Student: The target is a putative small heat shock protein from Archaea: MADVLRLSPAICAYPDDAYENLKIEVVLPGVEKKDISFKVVEDGFYIRATKEGVEYADSYAVCCPISPEKATATYSNGVLKVTVPYQQPFEKAVDVKID

The starting binder is a nanobody: QVQLVESGGGLVQAGGSLRLSCAASGSTSGVVGNGWYRQAPGKQRELVATIRADGYTNYADSVKGRFTISRDNAKNTVYLQMNSLKPEDTAVYYCRHVQLIRGWFEYYWGQGTQVTVSS

Co-folded model of the target and the binder:
Amino acid sequence: MADVLRLSPAICAYPDDAYENLKIEVVLPGVEKKDISFKVVEDGFYIRATKEGVEYADSYAVCCPISPEKATATYSNGVLKVTVPYQQPFEKAVDVKID
Amino acid sequence: QVQLVESGGGLVQAGGSLRLSCAASGSTSGVVGNGWYRQAPGKQRELVATIRADGYTNYADSVKGRFTISRDNAKNTVYLQMNSLKPEDTAVYYCRHVQLIRGWFEYYWGQGTQVTVSS
């Protein structure tokens, strides 16, 4: 089988002006939308994308907890743009009963 | 805990200028950005201007070219210079600090200062 060229894509990840959302841009030249896999967890994200003879893949750790379930993404002109809100402190906190 | 106090608001005629100040006291370590927001009666609070710790600034389209945000780190004070004021700029202006504390962004607000622009 022919070898696949494995590359890390160009990635920019930065907070928006209000420090409320993480903005992510991934440059994937020549990749069709159907061939992109983008996964978000609370402390990072993962990208895998393929085109003929090429596999783009990388992972990225983020400083501050994000909300994967609220992520949104668009893809155009070879650029994947993702927006993920940051979690608030204690957003998922539970008071523990002390017996 | 940081406390923020705005000052410099008031009544001014259209075309005039005001300079708002936001003085910070308490713990200011970990500040990553500062901003000015405004809220007119019956409207939602909106972003006016931001300045990051590295000095990068951004502005709402409605104020671009007329307002300037700046910071004096020695005085722990953030400023909003407002020129060419319009009646539409009438609002309560709030400053906000964003701090990175133990891996979380935390947001601190001032109590606000009124700006009223008469036609």

How does it sit on the target?

Tutor: Every structure and outcome here is a computed prediction, with no experiment behind it. Numbering runs sequentially along each chain, not by an antibody scheme.

The nanobody mostly meets loops. Its V32, R52, V98, F105 and Y107 surround target Y19. Binder T50 and N58 touch target D17, while binder R96 hydrogen-bonds to the backbone of target A18 and forms a salt bridge with target E20. In CDR3, W104 lies against target P65 and Q87 to P89, and F105 also reaches target C64 and Y86.

Student: Would swapping the starting binder for the T50N, W104I, Y107W mutant improve predicted binding?

Tutor: No, a large setback. No reliable pose emerges, so only the old contacts offer clues. Isoleucine lacks the broad ring that covers target P65 and Q87 to P89, and tryptophan may crowd target Y19, but the effects can't be separated.

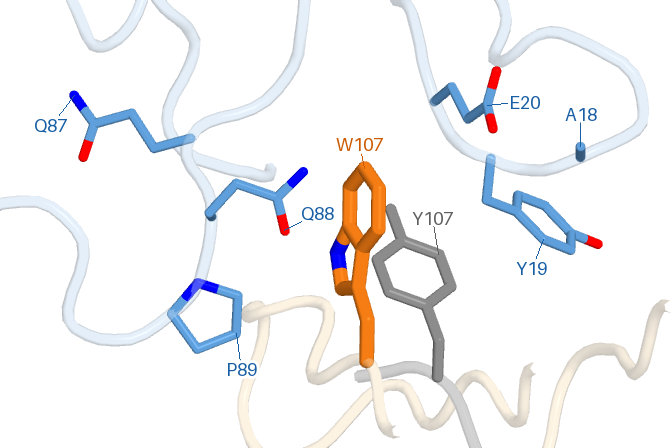
Y107W near target Y19 and Q88, with the old side chain gray, the new one orange and target residues blue. Each close-up shows one of several predicted models, with close polar atoms joined by dashes; the text counts only contacts that most of the models share.

Student: Can the R52H, G103I, F105R, Y107S mutant out-bind the start?

Tutor: No, it is predicted to fall far short, with no dependable placement. Three side chains around target Y19 change together, and F105R plausibly forces a charge into a largely nonpolar patch.

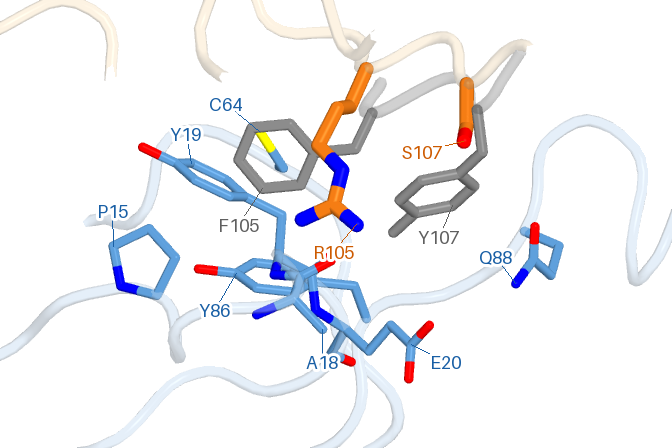
F105R and Y107S overlaid on the earlier pose, near target Y19, C64 and Y86.

Student: What is the predicted binding consequence of V32F, N58H and V98L?

Tutor: Decline, and a steep one. The pose is uncertain. Both valines touch target Y19, so larger replacements may not fit, and histidine may sit awkwardly against target D17.

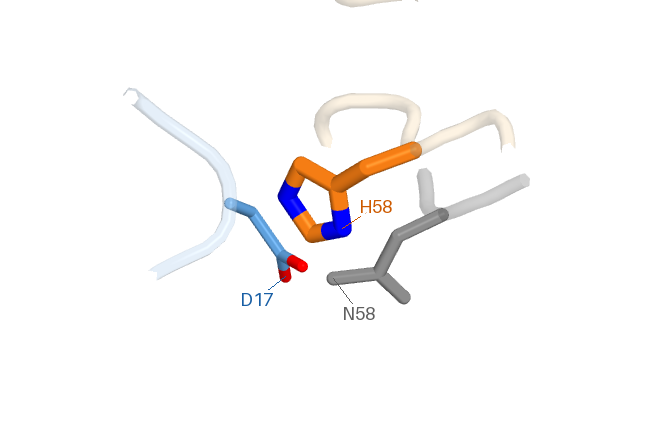
N58H beside target D17.

Student: Is binding preserved, improved or reduced following L100W, W104S, F105Y and Y107Q?

Tutor: Greatly reduced, in the prediction, and the binder finds no convincing position. Serine gives up tryptophan's wide contact surface, while the added bulk at binder positions 100 and 105 may crowd target C64.

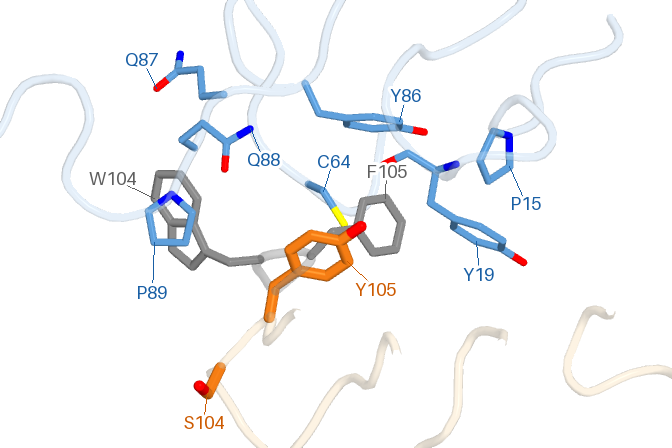
F105Y and W104S on the earlier pose, near target Y19, C64 and Y86 to P89.

Student: What would you expect from R52Q, G103T, F105S and Y107F?

Tutor: Expect much weaker binding, likely. There is no trustworthy pose to inspect, but serine probably can't fill the space binder F105 occupies among target Y19, C64 and Y86. The other mutations may contribute too.

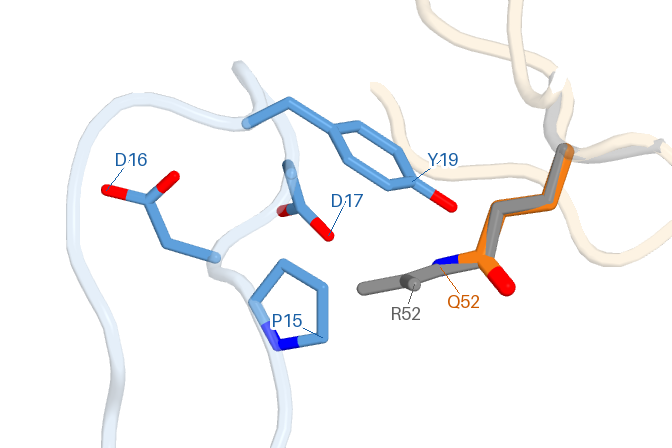
R52Q on the earlier pose, near target P15, D16, D17 and Y19.

Student: Where does the V32A, T50I, R96G mutant stand relative to the start?

Tutor: Far behind in predicted binding, with its placement unresolved. Glycine removes the arginine side chain that bonds to target A18 and E20, and alanine offers target Y19 less surface. Either loss could matter.

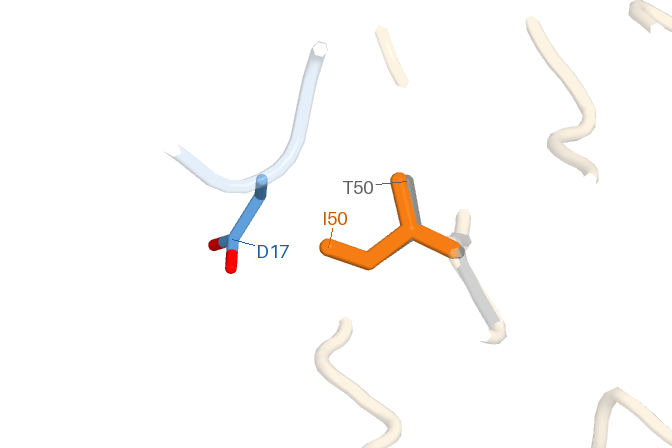
T50I on the earlier pose, beside target D17.

Student: Would switching to N58A, E106V and Y107N improve predicted binding?

Tutor: Yes, an improvement. Binder V106 rests against target P89, which the glutamate only grazed, and a nonpolar side chain plausibly suits that proline ring. Binder N107 gives up the tyrosine's contacts with target Y19 but adds a backbone hydrogen bond to target Q88. Binder A58 still touches target D17, without the hydrogen bond.

Elsewhere, binder Y37 and R96 gain hydrogen bonds to target E20 and the Y19 backbone respectively, while binder V32 and R52 lose theirs. No mutation earns the credit alone, and all three carry forward in the best design so far.

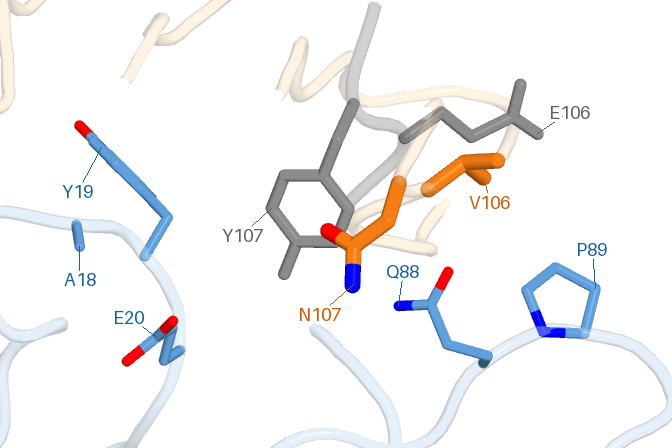
Y107N and E106V near target Y19, Q88 and P89.

Student: Can adding V98I, G103D, F105M and V106G beat that design?

Tutor: No, predicted binding falls far short, and no clear pose forms. Glycine drops the valine's contact with target P89 and may make CDR3 too flexible, though the cause isn't isolated.

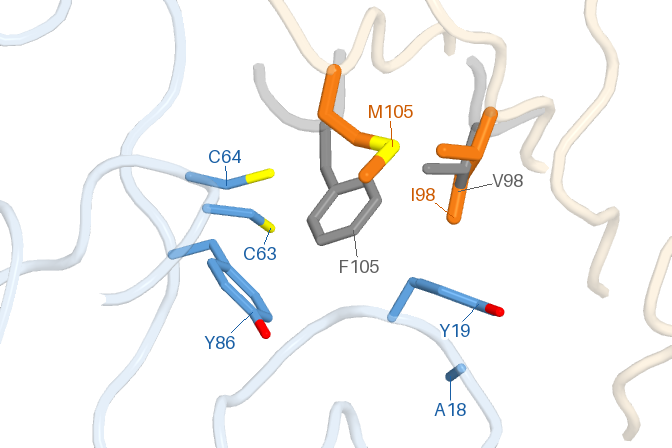
F105M and V98I on the earlier pose, near target Y19, C64 and Y86.

Student: What effect do S29D, V31I and Q99K have on modelled binding?

Tutor: None, roughly. These positions make no lasting target contact before or after. Binder R52 gains hydrogen bonds to the target backbone at P15 to D17, and binder R96 loses its salt bridge. The mutations aren't kept.

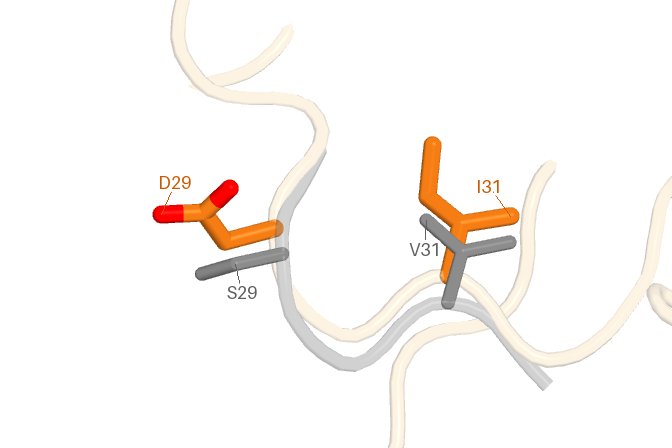
S29D and V31I, with no target residue close enough to draw.

Student: Is predicted binding preserved, improved or reduced after V32I, G103E and F105M?

Tutor: Preserved. Binder I32 still meets target Y19, and E103, like the glycine, only brushes target C63 to P65. Methionine keeps most of phenylalanine's packing and the backbone bond to target Q88, suggesting that position 105 can manage without a ring. The best design so far stays unchanged.

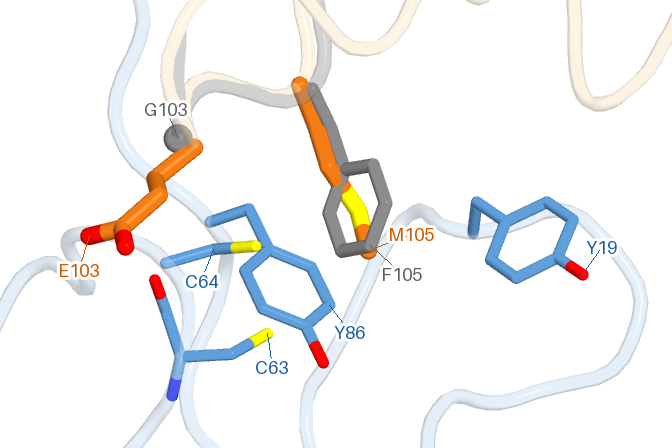
F105M and G103E near target Y19, C63, C64 and Y86.

Student: What should I expect from T50R, R96A and N107D?

Tutor: Probably much weaker binding. The new contacts can't be read reliably, but alanine cannot make arginine's hydrogen bonds to the backbone of target A18 and Y19. Binder R50 may also be too long for the threonine's place against target D17 and A18, despite its complementary charge.

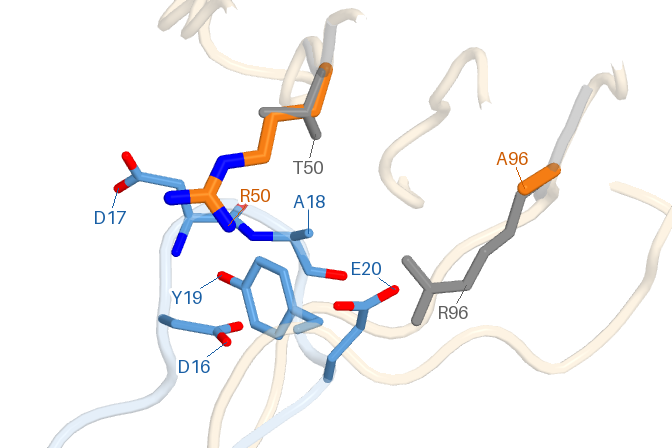
T50R and R96A on the earlier pose, near target D16 to E20.

Student: Where does the R52M, R96H, W104H mutant stand against the best design so far?

Tutor: Far behind in computed binding, without a credible pose. Histidine is shorter than arginine and smaller than tryptophan, so the hold may loosen on both target A18 to E20 and target Q87 to P89.

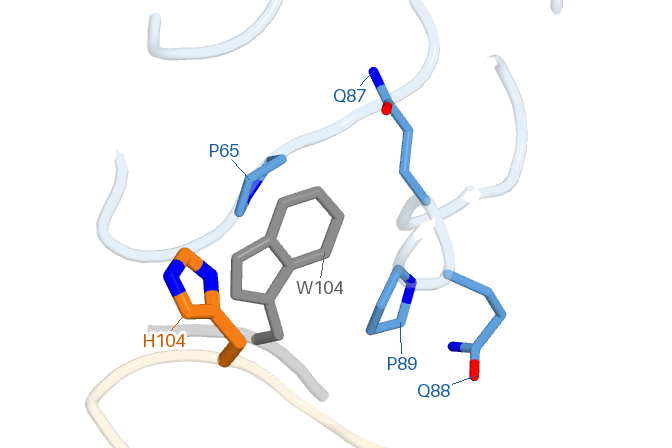
W104H on the earlier pose, near target P65 and Q87 to P89.

Student: Would adopting G33V, Y56R and I101D improve predicted binding?

Tutor: Yes, an improvement. Binder V33 reaches target Y19, where glycine made no steady contact, and binder V98 now settles against that ring too. Fuller nonpolar packing may explain the gain, even though binder R96 loses its salt bridge. Position 56 still only skims target D17, and 101 stays out of contact, but their contributions can't be excluded. All three carry forward.

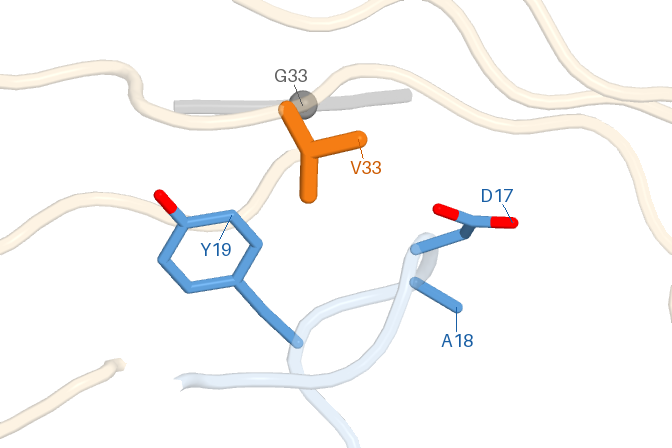
G33V near target D17, A18 and Y19.

Student: Can the V32F, V33D, L100I mutant out-bind that design?

Tutor: No, it is predicted to fall far short, with no settled pose. Aspartate puts a charge where valine meets target Y19, and phenylalanine may overfill the neighboring space. Both mutants containing V32F fare badly, though neither isolates it.

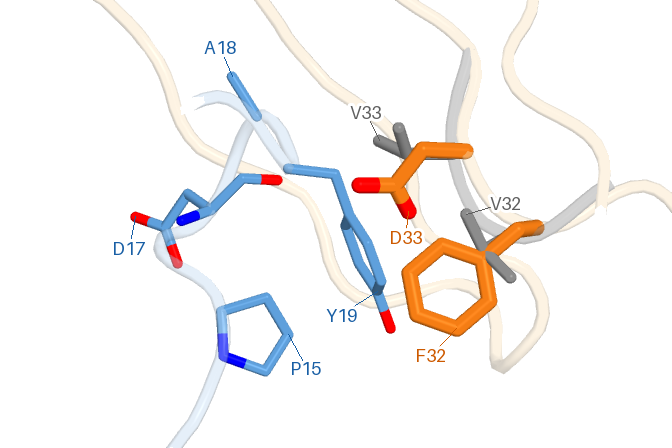
V33D and V32F on the earlier pose, near target P15 and D17 to Y19.

Student: What follows for predicted binding from V31I, N34A, A53S and Q99K?

Tutor: Improvement. None of these positions steadily touches the target before or after, so contacts don't explain it. All four mutations are kept.

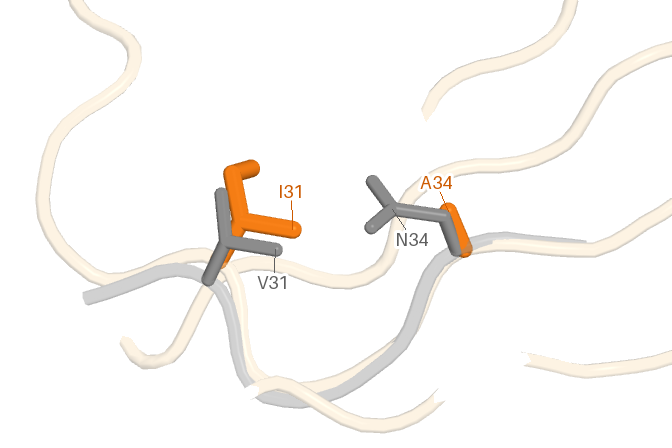
V31I and N34A, with no target residue near enough to show.

Student: Is modelled binding preserved, improved or reduced following V33A, A58G, D101L and F105L?

Tutor: Reduced. Binder G58 loses contact with target D17, and binder L105 loses target C63 while keeping its other partners. Binder A33 still touches target Y19, and position 101 remains out of contact. Thinner packing is a plausible cause, and the mutant is set aside.

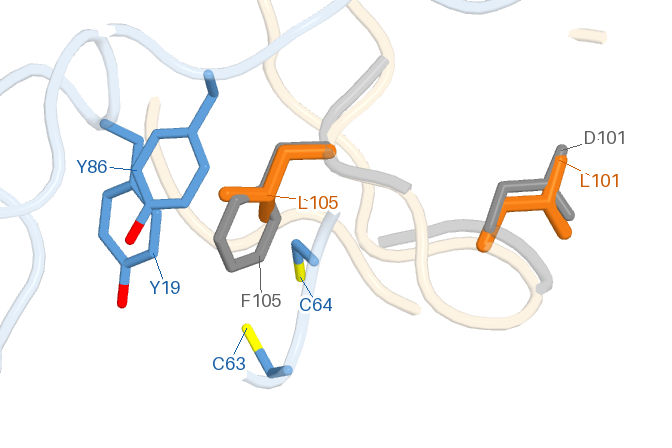
F105L and D101L, with target Y19, C63, C64 and Y86.

Student: Which design is best overall?

Tutor: The one carrying V31I, G33V, N34A, A53S, Y56R, N58A, Q99K, I101D, E106V and Y107N. It has a confidently modelled interface and is predicted to bind far better than the start.

Its sequence is: QVQLVESGGGLVQAGGSLRLSCAASGSTSGIVVAGWYRQAPGKQRELVATIRSDGRTAYADSVKGRFTISRDNAKNTVYLQMNSLKPEDTAVYYCRHVKLDRGWFVNYWGQGTQVTVSS

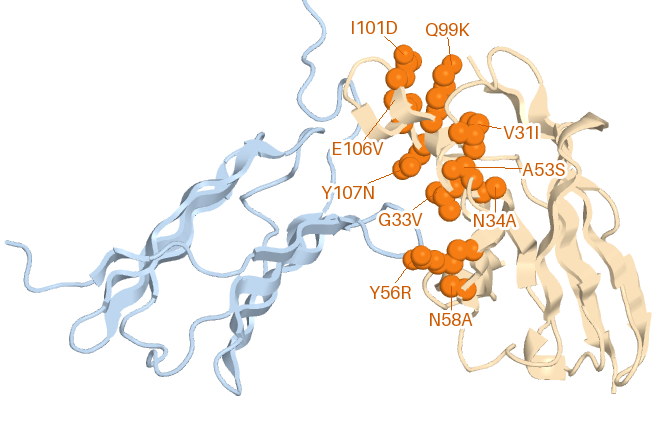
The final complex, with the target pale blue, the binder pale orange and side chains that differ from the start as orange spheres.

Student: So what does this target want from a binder?

Tutor: The predictions favor a snug surround for target Y19: valines at binder positions 32, 33 and 98, and a sizeable nonpolar residue at 105, phenylalanine or possibly methionine, that also reaches target C64 and Y86.

Along the target's acidic loop, they favor binder R52 and R96 bonding to the backbone, with R52 also pairing with target D17 and binder Y37 bonding to target E20. Compact binder residues T50 and A58 fit against target A18 and D17. Around target P65 and Q87 to P89, they favor the binder's broad W104, nonpolar V106 and a backbone bond from N107.

They disfavor mutants that replace R96 or W104, put phenylalanine at 32 or a charge at 33, or make 105 small or charged. Since these mutations always come with others, each warning is an inference.